A proline set within a Cys-Pro-Thr-Cys motif marks the site considered here, on a heavy metal-binding protein from Bacillota. It lies at the start of a lysine-rich helix, against which a 123-residue nanobody was modelled. Every structure and binding effect below was predicted by computation, and none was measured in an experiment.

Target sequence: MQKRVFQLNPLSCPTCAKKIETVLLKVDGVESAEVSFTSSKVNVAFEDTVDVTVLIDRIHRLGYRVLESKKA

Starting nanobody: QVQLQESGGGLVQAGGSLRLSCTASGRTSSIIMEGWFRQAPGKDREFVAAIDLSNGKTDNAGSVKGRFTISRDNAKNTVYLQMNSLKPEDTAVYYCAALAFSDDDDDDVEDYWGQGTQVTVSS

Co-folded model of the target and the binder:
């Protein structure tokens, strides 16, 4: 089980945060995803079989930019 | 597909109240969140209020906190924005928005927008 924090470009609203959470939770092997629109950080927990680059790609496909990725 | 129809905009004096309505039709069961945004002339569109349909949680922008209340009538597929203590700076076009699961892509969500309704607050 891995945990990551992604720092995003500033989010403007809770609907943006909900969109990101919803999409990440649909990735097979993701256990949890929580997005704070006020800090613009994504907290995600996932199985070791999940490729982090898949998670980042999904965020980018939604139109948001991941600026930094750190193990938590 | 989701369609959104806004109503309730108009001209109101400062200190007054308006209630905006947004009725959803189409694949309304796919909606997971609804909200209101606004855009004043020459400014970027900004978040006003949102309601999460899964848990009923609401959020308001700081500039409208304590003055605006979002609510939903599930039987009517209608979200409301009750706007109290209106100020001239609340003048804008107000847009209803919905976030829904995509019908054609099993892992995607889509935004849907209304046409906008003008709110004008005079001194």
């Amino acid at each position: 089980m891995q945990k990551r924090v992604f720092q995003l470009n500033p989010l403007s609203c809770p609907t943006c945060a909900k969109k990101i959470e919803t999409v990440l939770l649909k990735v097979d092997g993701v256990e949890s995803a929580e997005v704070s629109f006020t800090s613009s950080k994504v907290n995600v927990a996932f199985e070791d079989t999940v490729d982090v680059t898949v998670l980042i790609d999904r965020i980018h496909r939604l139109g948001y930019r991941v600026l930094e990725s750190k193990k938590a | 597909q989701v369609q959104l129809q806004e109503s309730g905009g108009g001209l109101v004096q400062a200190g007054g109240s308006l209630r905006l309505s947004c009725t959803a039709s189409g694949r309304t069961s796919s909606i997971i969140m609804e909200g209101w945004f606004r855009q004043a002339p020459g400014k970027d569109r900004e978040f006003v209020a949102a309601i999460d349909l899964s848990n009923g949680k609401t959020d308001n922008a700081g500039s409208v906190k304590g003055r605006f209340t979002i609510s939903r009538d599930n039987a009517k597929n209608t979200v409301y924005l009750q706007m109290n203590s209106l100020k001239p700076e609340d003048t804008a076009v107000y847009y209803c928005a919905a976030l829904a699961f995509s019908d054609d892509d099993d892992d995607d969500v889509e935004d849907y927008w209304g046409q906008g309704t003008q709110v004008t607050v005079s001194s």

Residues are numbered sequentially along each chain, without an antibody numbering scheme. At the start, the nanobody's framework residues Phe37 and Phe47 rested on the target's Cys13. Its CDR1 and CDR2 loops met the target around Pro14 and Lys18, while its acidic CDR3 reached Lys19, Thr22, Lys26 and Arg58. Each round edited the nanobody and compared the result with the baseline, the best design up to that point.

Round 1 changed isoleucine 32 to threonine and aspartate 107 to glutamate, and computed binding went down. Ile32 in CDR1 had lain against the target's Lys18 and Thr22, and Asp107 in CDR3 against its Lys26. The variant had no reliable pose. Threonine offers less hydrophobic surface, but either edit could have been responsible.

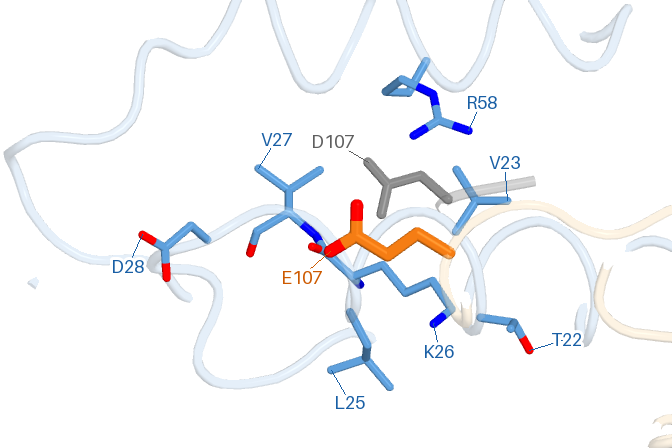
Aspartate 107 to glutamate near the target's Lys26 and Arg58, overlaid on the baseline pose, with the old side chain gray, the new one orange and target residues blue. Each close-up shows one of several predicted models, with close polar atoms joined by dashes; the text follows the consensus of the predictions, so the two can differ.

Round 2, aspartate 106 to asparagine, left predicted binding about level. This CDR3 residue went from grazing the target's Lys26 to making a backbone hydrogen bond with it, while the nanobody's Ile32 and Val109 lost contact with target Thr22. Gain and loss may have cancelled, and the baseline stood.

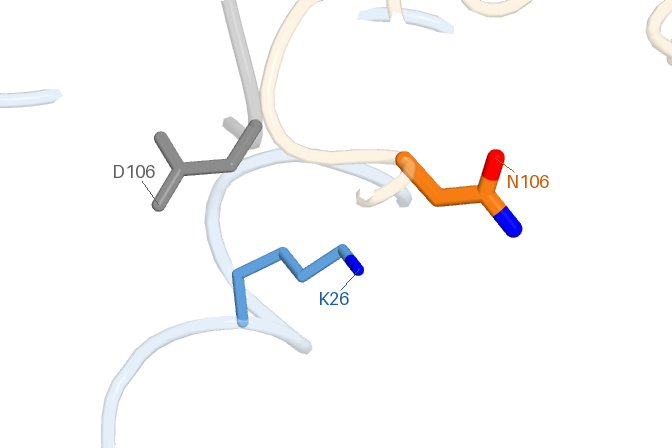
Aspartate 106 to asparagine beside target Lys26, with the old binder overlaid on the new pose.

Round 3 combined alanine 50 to valine, aspartate 59 to tyrosine and aspartate 107 to isoleucine, giving a better predicted binder and a new baseline. In CDR2, Val50 reached the target's Pro14, which alanine had not steadily touched, and Tyr59 took over aspartate's contact with the same ring. Proline's nonpolar ring plausibly suits both newcomers. Ile107 only brushed target Lys26, and the nanobody's Ser54 gained a hydrogen bond to target Lys18. The credit could not yet be divided.

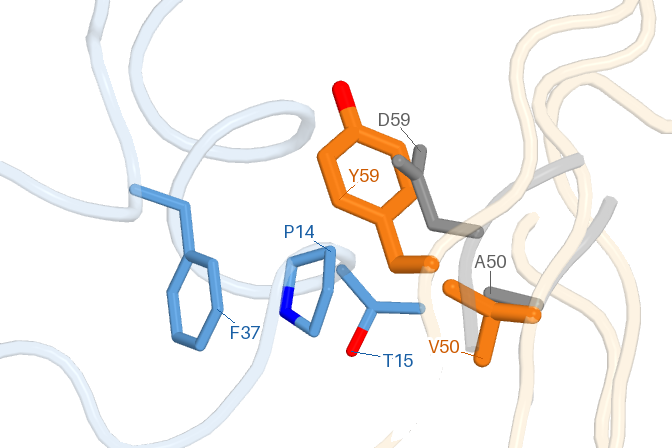
Aspartate 59 to tyrosine and alanine 50 to valine, with the target's Pro14, Thr15 and Phe37.

Round 4 returned tyrosine 59 to aspartate, and computed binding fell sharply. Without tyrosine against the target's Pro14, no dependable pose emerged. Aspartate had been tolerated in the starting design, but in this background an uncharged neighbour for the proline appeared important. Tyr59 stayed.

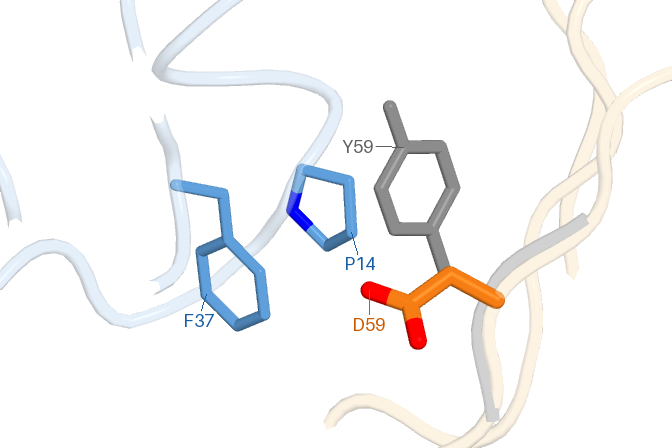
Tyrosine 59 to aspartate near the target's Pro14 and Phe37, overlaid on the baseline pose.

In round 5, isoleucine 107 to serine with aspartate 111 to histidine was computed to be favorable, and both were carried forward. Ser107 made no lasting contact. In CDR3, position 111 gave up a salt bridge to the target's Lys19, and the histidine instead lay against target Thr15 and hydrogen-bonded to it. An imidazole ring can offer a flat face and a polar nitrogen together. The bond from nanobody Ser54 to target Lys18 disappeared.

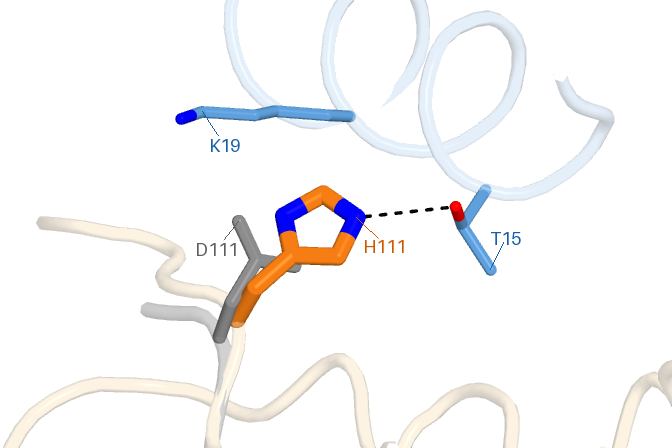
Aspartate 111 to histidine, with the target's Thr15 and Lys19.

Round 6 took serine 107 back to isoleucine, with no appreciable change in predicted binding. Isoleucine again merely skimmed the target's Lys26. This pointed to His111 as the source of the preceding gain, and the baseline kept serine.

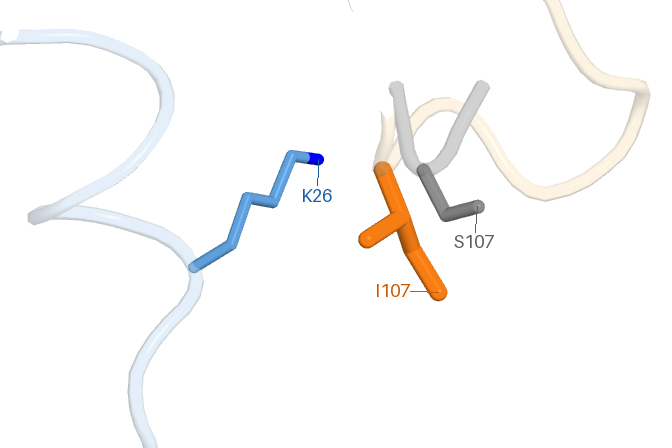
Serine 107 to isoleucine beside target Lys26.

Round 7 paired aspartate 52 to phenylalanine with tyrosine 59 to glycine, producing a far poorer predicted binder. Asp52 in CDR2 had formed a salt bridge with the target's Lys18, and Tyr59 had covered its Pro14. Phenylalanine lacks the charge and glycine lacks a side chain, so either could explain why the pose became uncertain.

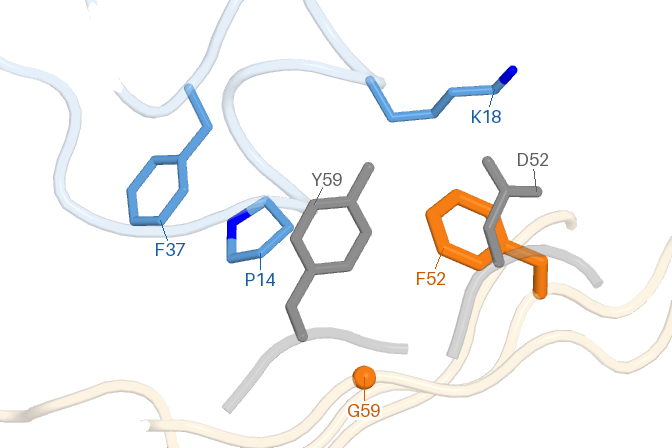
Aspartate 52 to phenylalanine and tyrosine 59 to glycine, with the target's Pro14, Lys18 and Phe37.

With aspartate 108 to glutamate in round 8, computed binding went up. Asp108 in CDR3 had paired with the target's Arg58 in the starting design but no longer held a steady contact. Glutamate restored the salt bridge, probably because its extra methylene carried the same charge farther. This became the baseline.

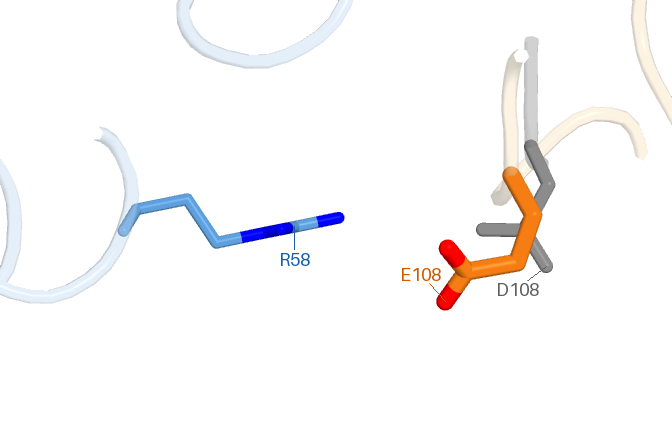
Aspartate 108 to glutamate beside target Arg58.

Round 9, aspartate 52 to valine plus valine 109 to alanine, scored below the baseline in predicted binding. Val52 lost the salt bridge to the target's Lys18. In CDR3, Ala109 kept contact with target Thr22 and added a backbone hydrogen bond there, but no longer leaned on Lys19. New contacts from the nanobody's Tyr59, Glu108 and Glu110 to the target's Phe37, Val23 and Lys19, respectively, evidently did not compensate.

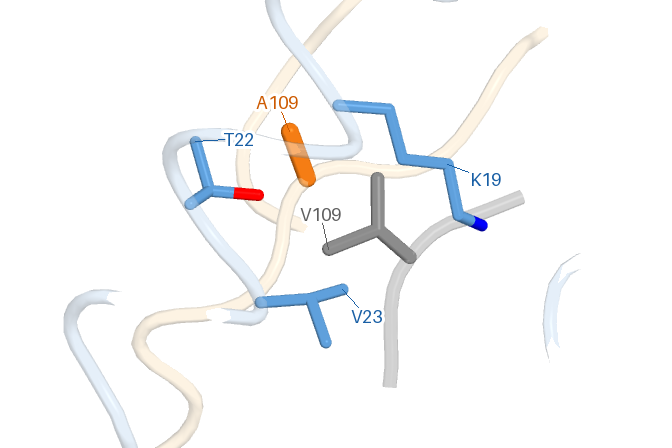
Valine 109 to alanine, with the target's Lys19, Thr22 and Val23.

Round 10 changed aspartate 106 to glutamine and histidine 111 to leucine, which was computed to be unfavorable. Gln106 retained the backbone hydrogen bond that Asp106 by then made to the target's Lys26. Leu111 still touched target Thr15 but could not hydrogen-bond to it, the likelier cost, although the edits were not separated.

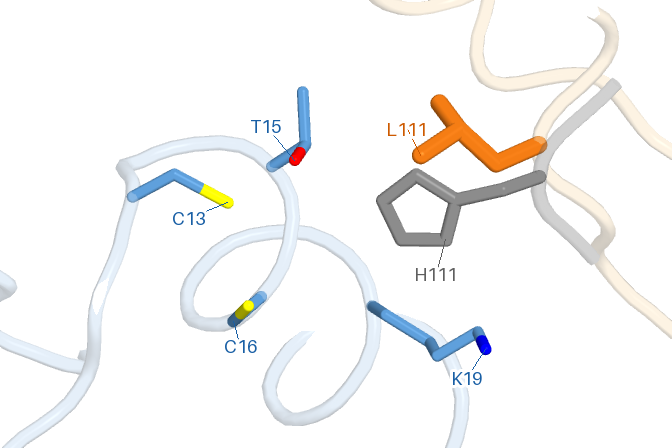
Histidine 111 to leucine, with the target's Cys13, Thr15, Cys16 and Lys19.

Aspartate 52 to asparagine and phenylalanine 101 to tyrosine made round 11 a poorer predicted binder. Neutral Asn52 scarcely reached the target's Lys18. Phe101 in CDR3 had spanned target Thr22 and Lys26, whereas tyrosine kept only Thr22. Both edits were conservative, yet each gave up an interaction, and either may have mattered.

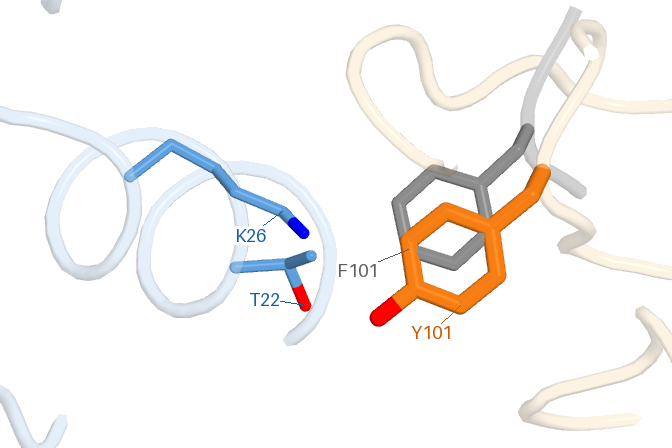
Phenylalanine 101 to tyrosine, with the target's Thr22 and Lys26.

In round 12, aspartate 52 to histidine with leucine 99 to arginine sent computed binding far down. No convincing pose remained. Leu99 in CDR3 had nestled against the target's Lys18 and Lys19, whose stems are hydrocarbon. Arginine would bring positive charge to those lysines just as Lys18 lost its acidic partner.

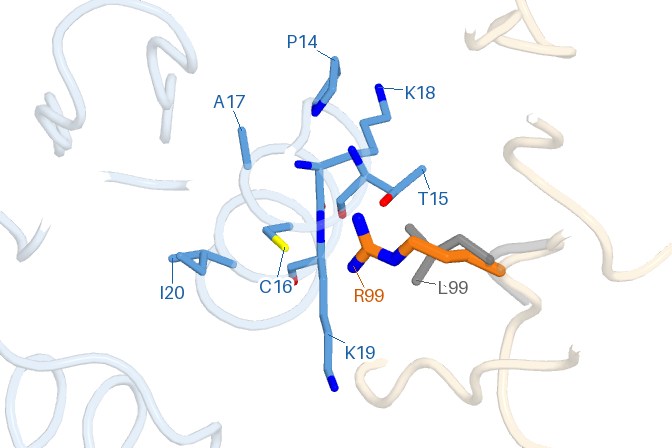
Leucine 99 to arginine near the target's Thr15, Lys18 and Lys19, overlaid on the baseline pose.

Round 13 changed only leucine 99 to threonine and scored far below the baseline in predicted binding. The pose was again unresolved, even with Asp52 intact. The shorter, more polar threonine presumably could not fill leucine's place against the target's Lys18 and Lys19.

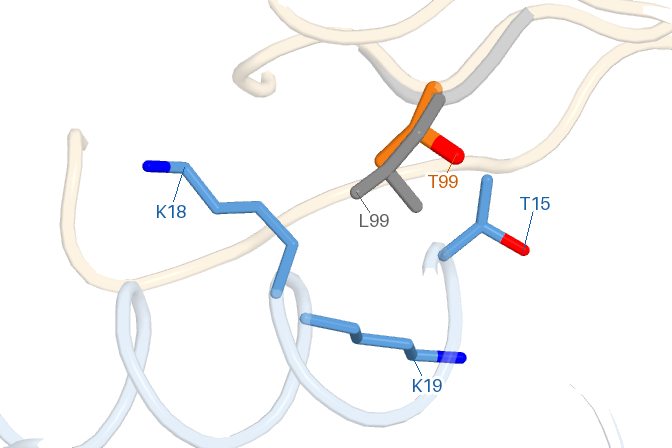
Leucine 99 to threonine near the target's Thr15, Lys18 and Lys19, overlaid on the baseline pose.

Round 14, aspartate 52 to glutamate with leucine 99 to methionine, was computed to be strongly unfavorable. The variant could not be placed reliably, although it preserved both charge and hydrophobicity. Length and shape therefore seemed to matter around the target's Lys18, at one or both positions.

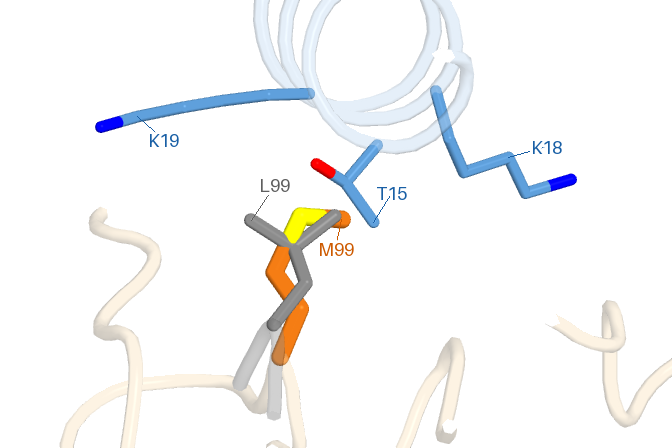
Leucine 99 to methionine, with the target's Thr15, Lys18 and Lys19.

After tyrosine 59 to valine in round 15, computed binding was essentially unchanged. Valine still met the target's Pro14, suggesting that nonpolar contact sufficed without an aromatic ring. The nanobody's Ile32 shifted from target Lys18 to Thr22, and its Met33 left Pro14. The baseline retained tyrosine.

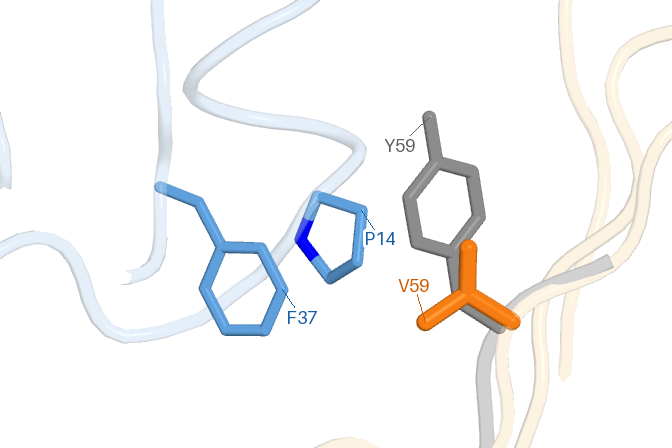
Tyrosine 59 to valine, with the target's Pro14 and Phe37.

Round 16 joined methionine 33 to aspartate with histidine 111 to tryptophan and yielded a much poorer predicted binder, with no trustworthy pose. Met33 in CDR1 had stretched across the target's Pro14, Thr15 and Lys18. Aspartate would put a charge into that packing, while tryptophan might crowd target Thr15.

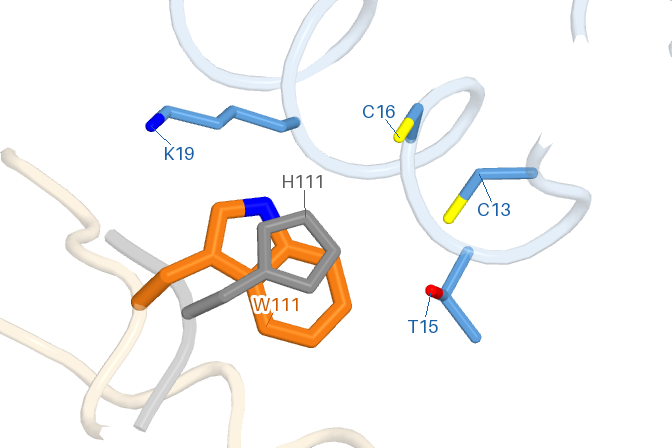
Histidine 111 to tryptophan, with the target's Cys13, Thr15, Cys16 and Lys19.

In round 17, histidine 111 to glutamine lowered computed binding steeply. Although glutamine can hydrogen-bond, it made only glancing contact with the target's Thr15 and Lys19. Elsewhere, nanobody Asp106 exchanged its backbone bond to target Lys26 for a salt bridge, Ile32 moved from target Lys18 to Thr22, and Asp52 settled against Lys18. Polarity alone apparently could not replace histidine's fit.

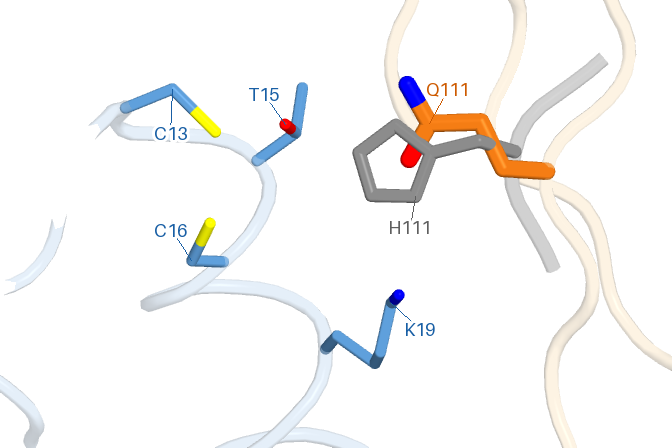
Histidine 111 to glutamine, with the target's Cys13, Thr15, Cys16 and Lys19.

Round 18, methionine 33 to tyrosine, was computed to be highly unfavorable and gave no credible pose. Methionine's flexible, nonpolar chain had conformed to the target's Pro14, Thr15 and Lys18, which a broad, rigid ring may have been unable to do.

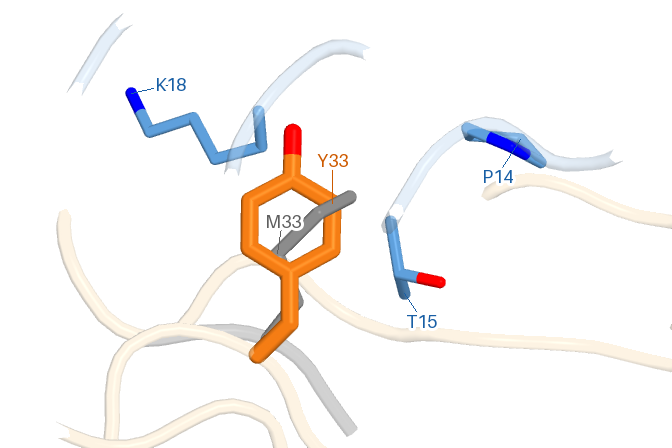
Methionine 33 to tyrosine, with the target's Pro14, Thr15 and Lys18.

The best design was thus the round 8 baseline, carrying Val50, Tyr59, Ser107, Glu108 and His111. It was a far better predicted binder than the start, though its modelled interface was only moderately certain.

Final nanobody: QVQLQESGGGLVQAGGSLRLSCTASGRTSSIIMEGWFRQAPGKDREFVAVIDLSNGKTYNAGSVKGRFTISRDNAKNTVYLQMNSLKPEDTAVYYCAALAFSDDDDSEVEHYWGQGTQVTVSS

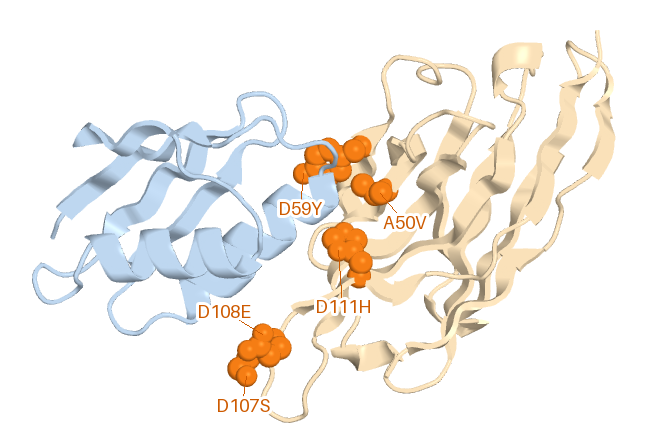
The final complex, with the target pale blue, the nanobody pale orange and side chains that differ from the start as orange spheres.

The predictions favor nonpolar cover for the target's Cys13 and Pro14, supplied by the nanobody's Phe37, Phe47, Val50 and either tyrosine or valine at 59. They favor flexible Met33 across target Pro14, Thr15 and Lys18, Leu99 against the stems of Lys18 and Lys19, and Phe101 and Val109 around Thr22. The preferred polar partners are His111 for target Thr15, Glu108 for target Arg58 and Asp52 for target Lys18, although Asp52 was never edited alone. Nanobody positions 106 and 107 appear more forgiving. The predictions argue against aspartate at 59, a bulky ring at 33, a small polar residue at 99, and any replacement for histidine at 111 that fails to both pack against and hydrogen-bond to the target's Thr15.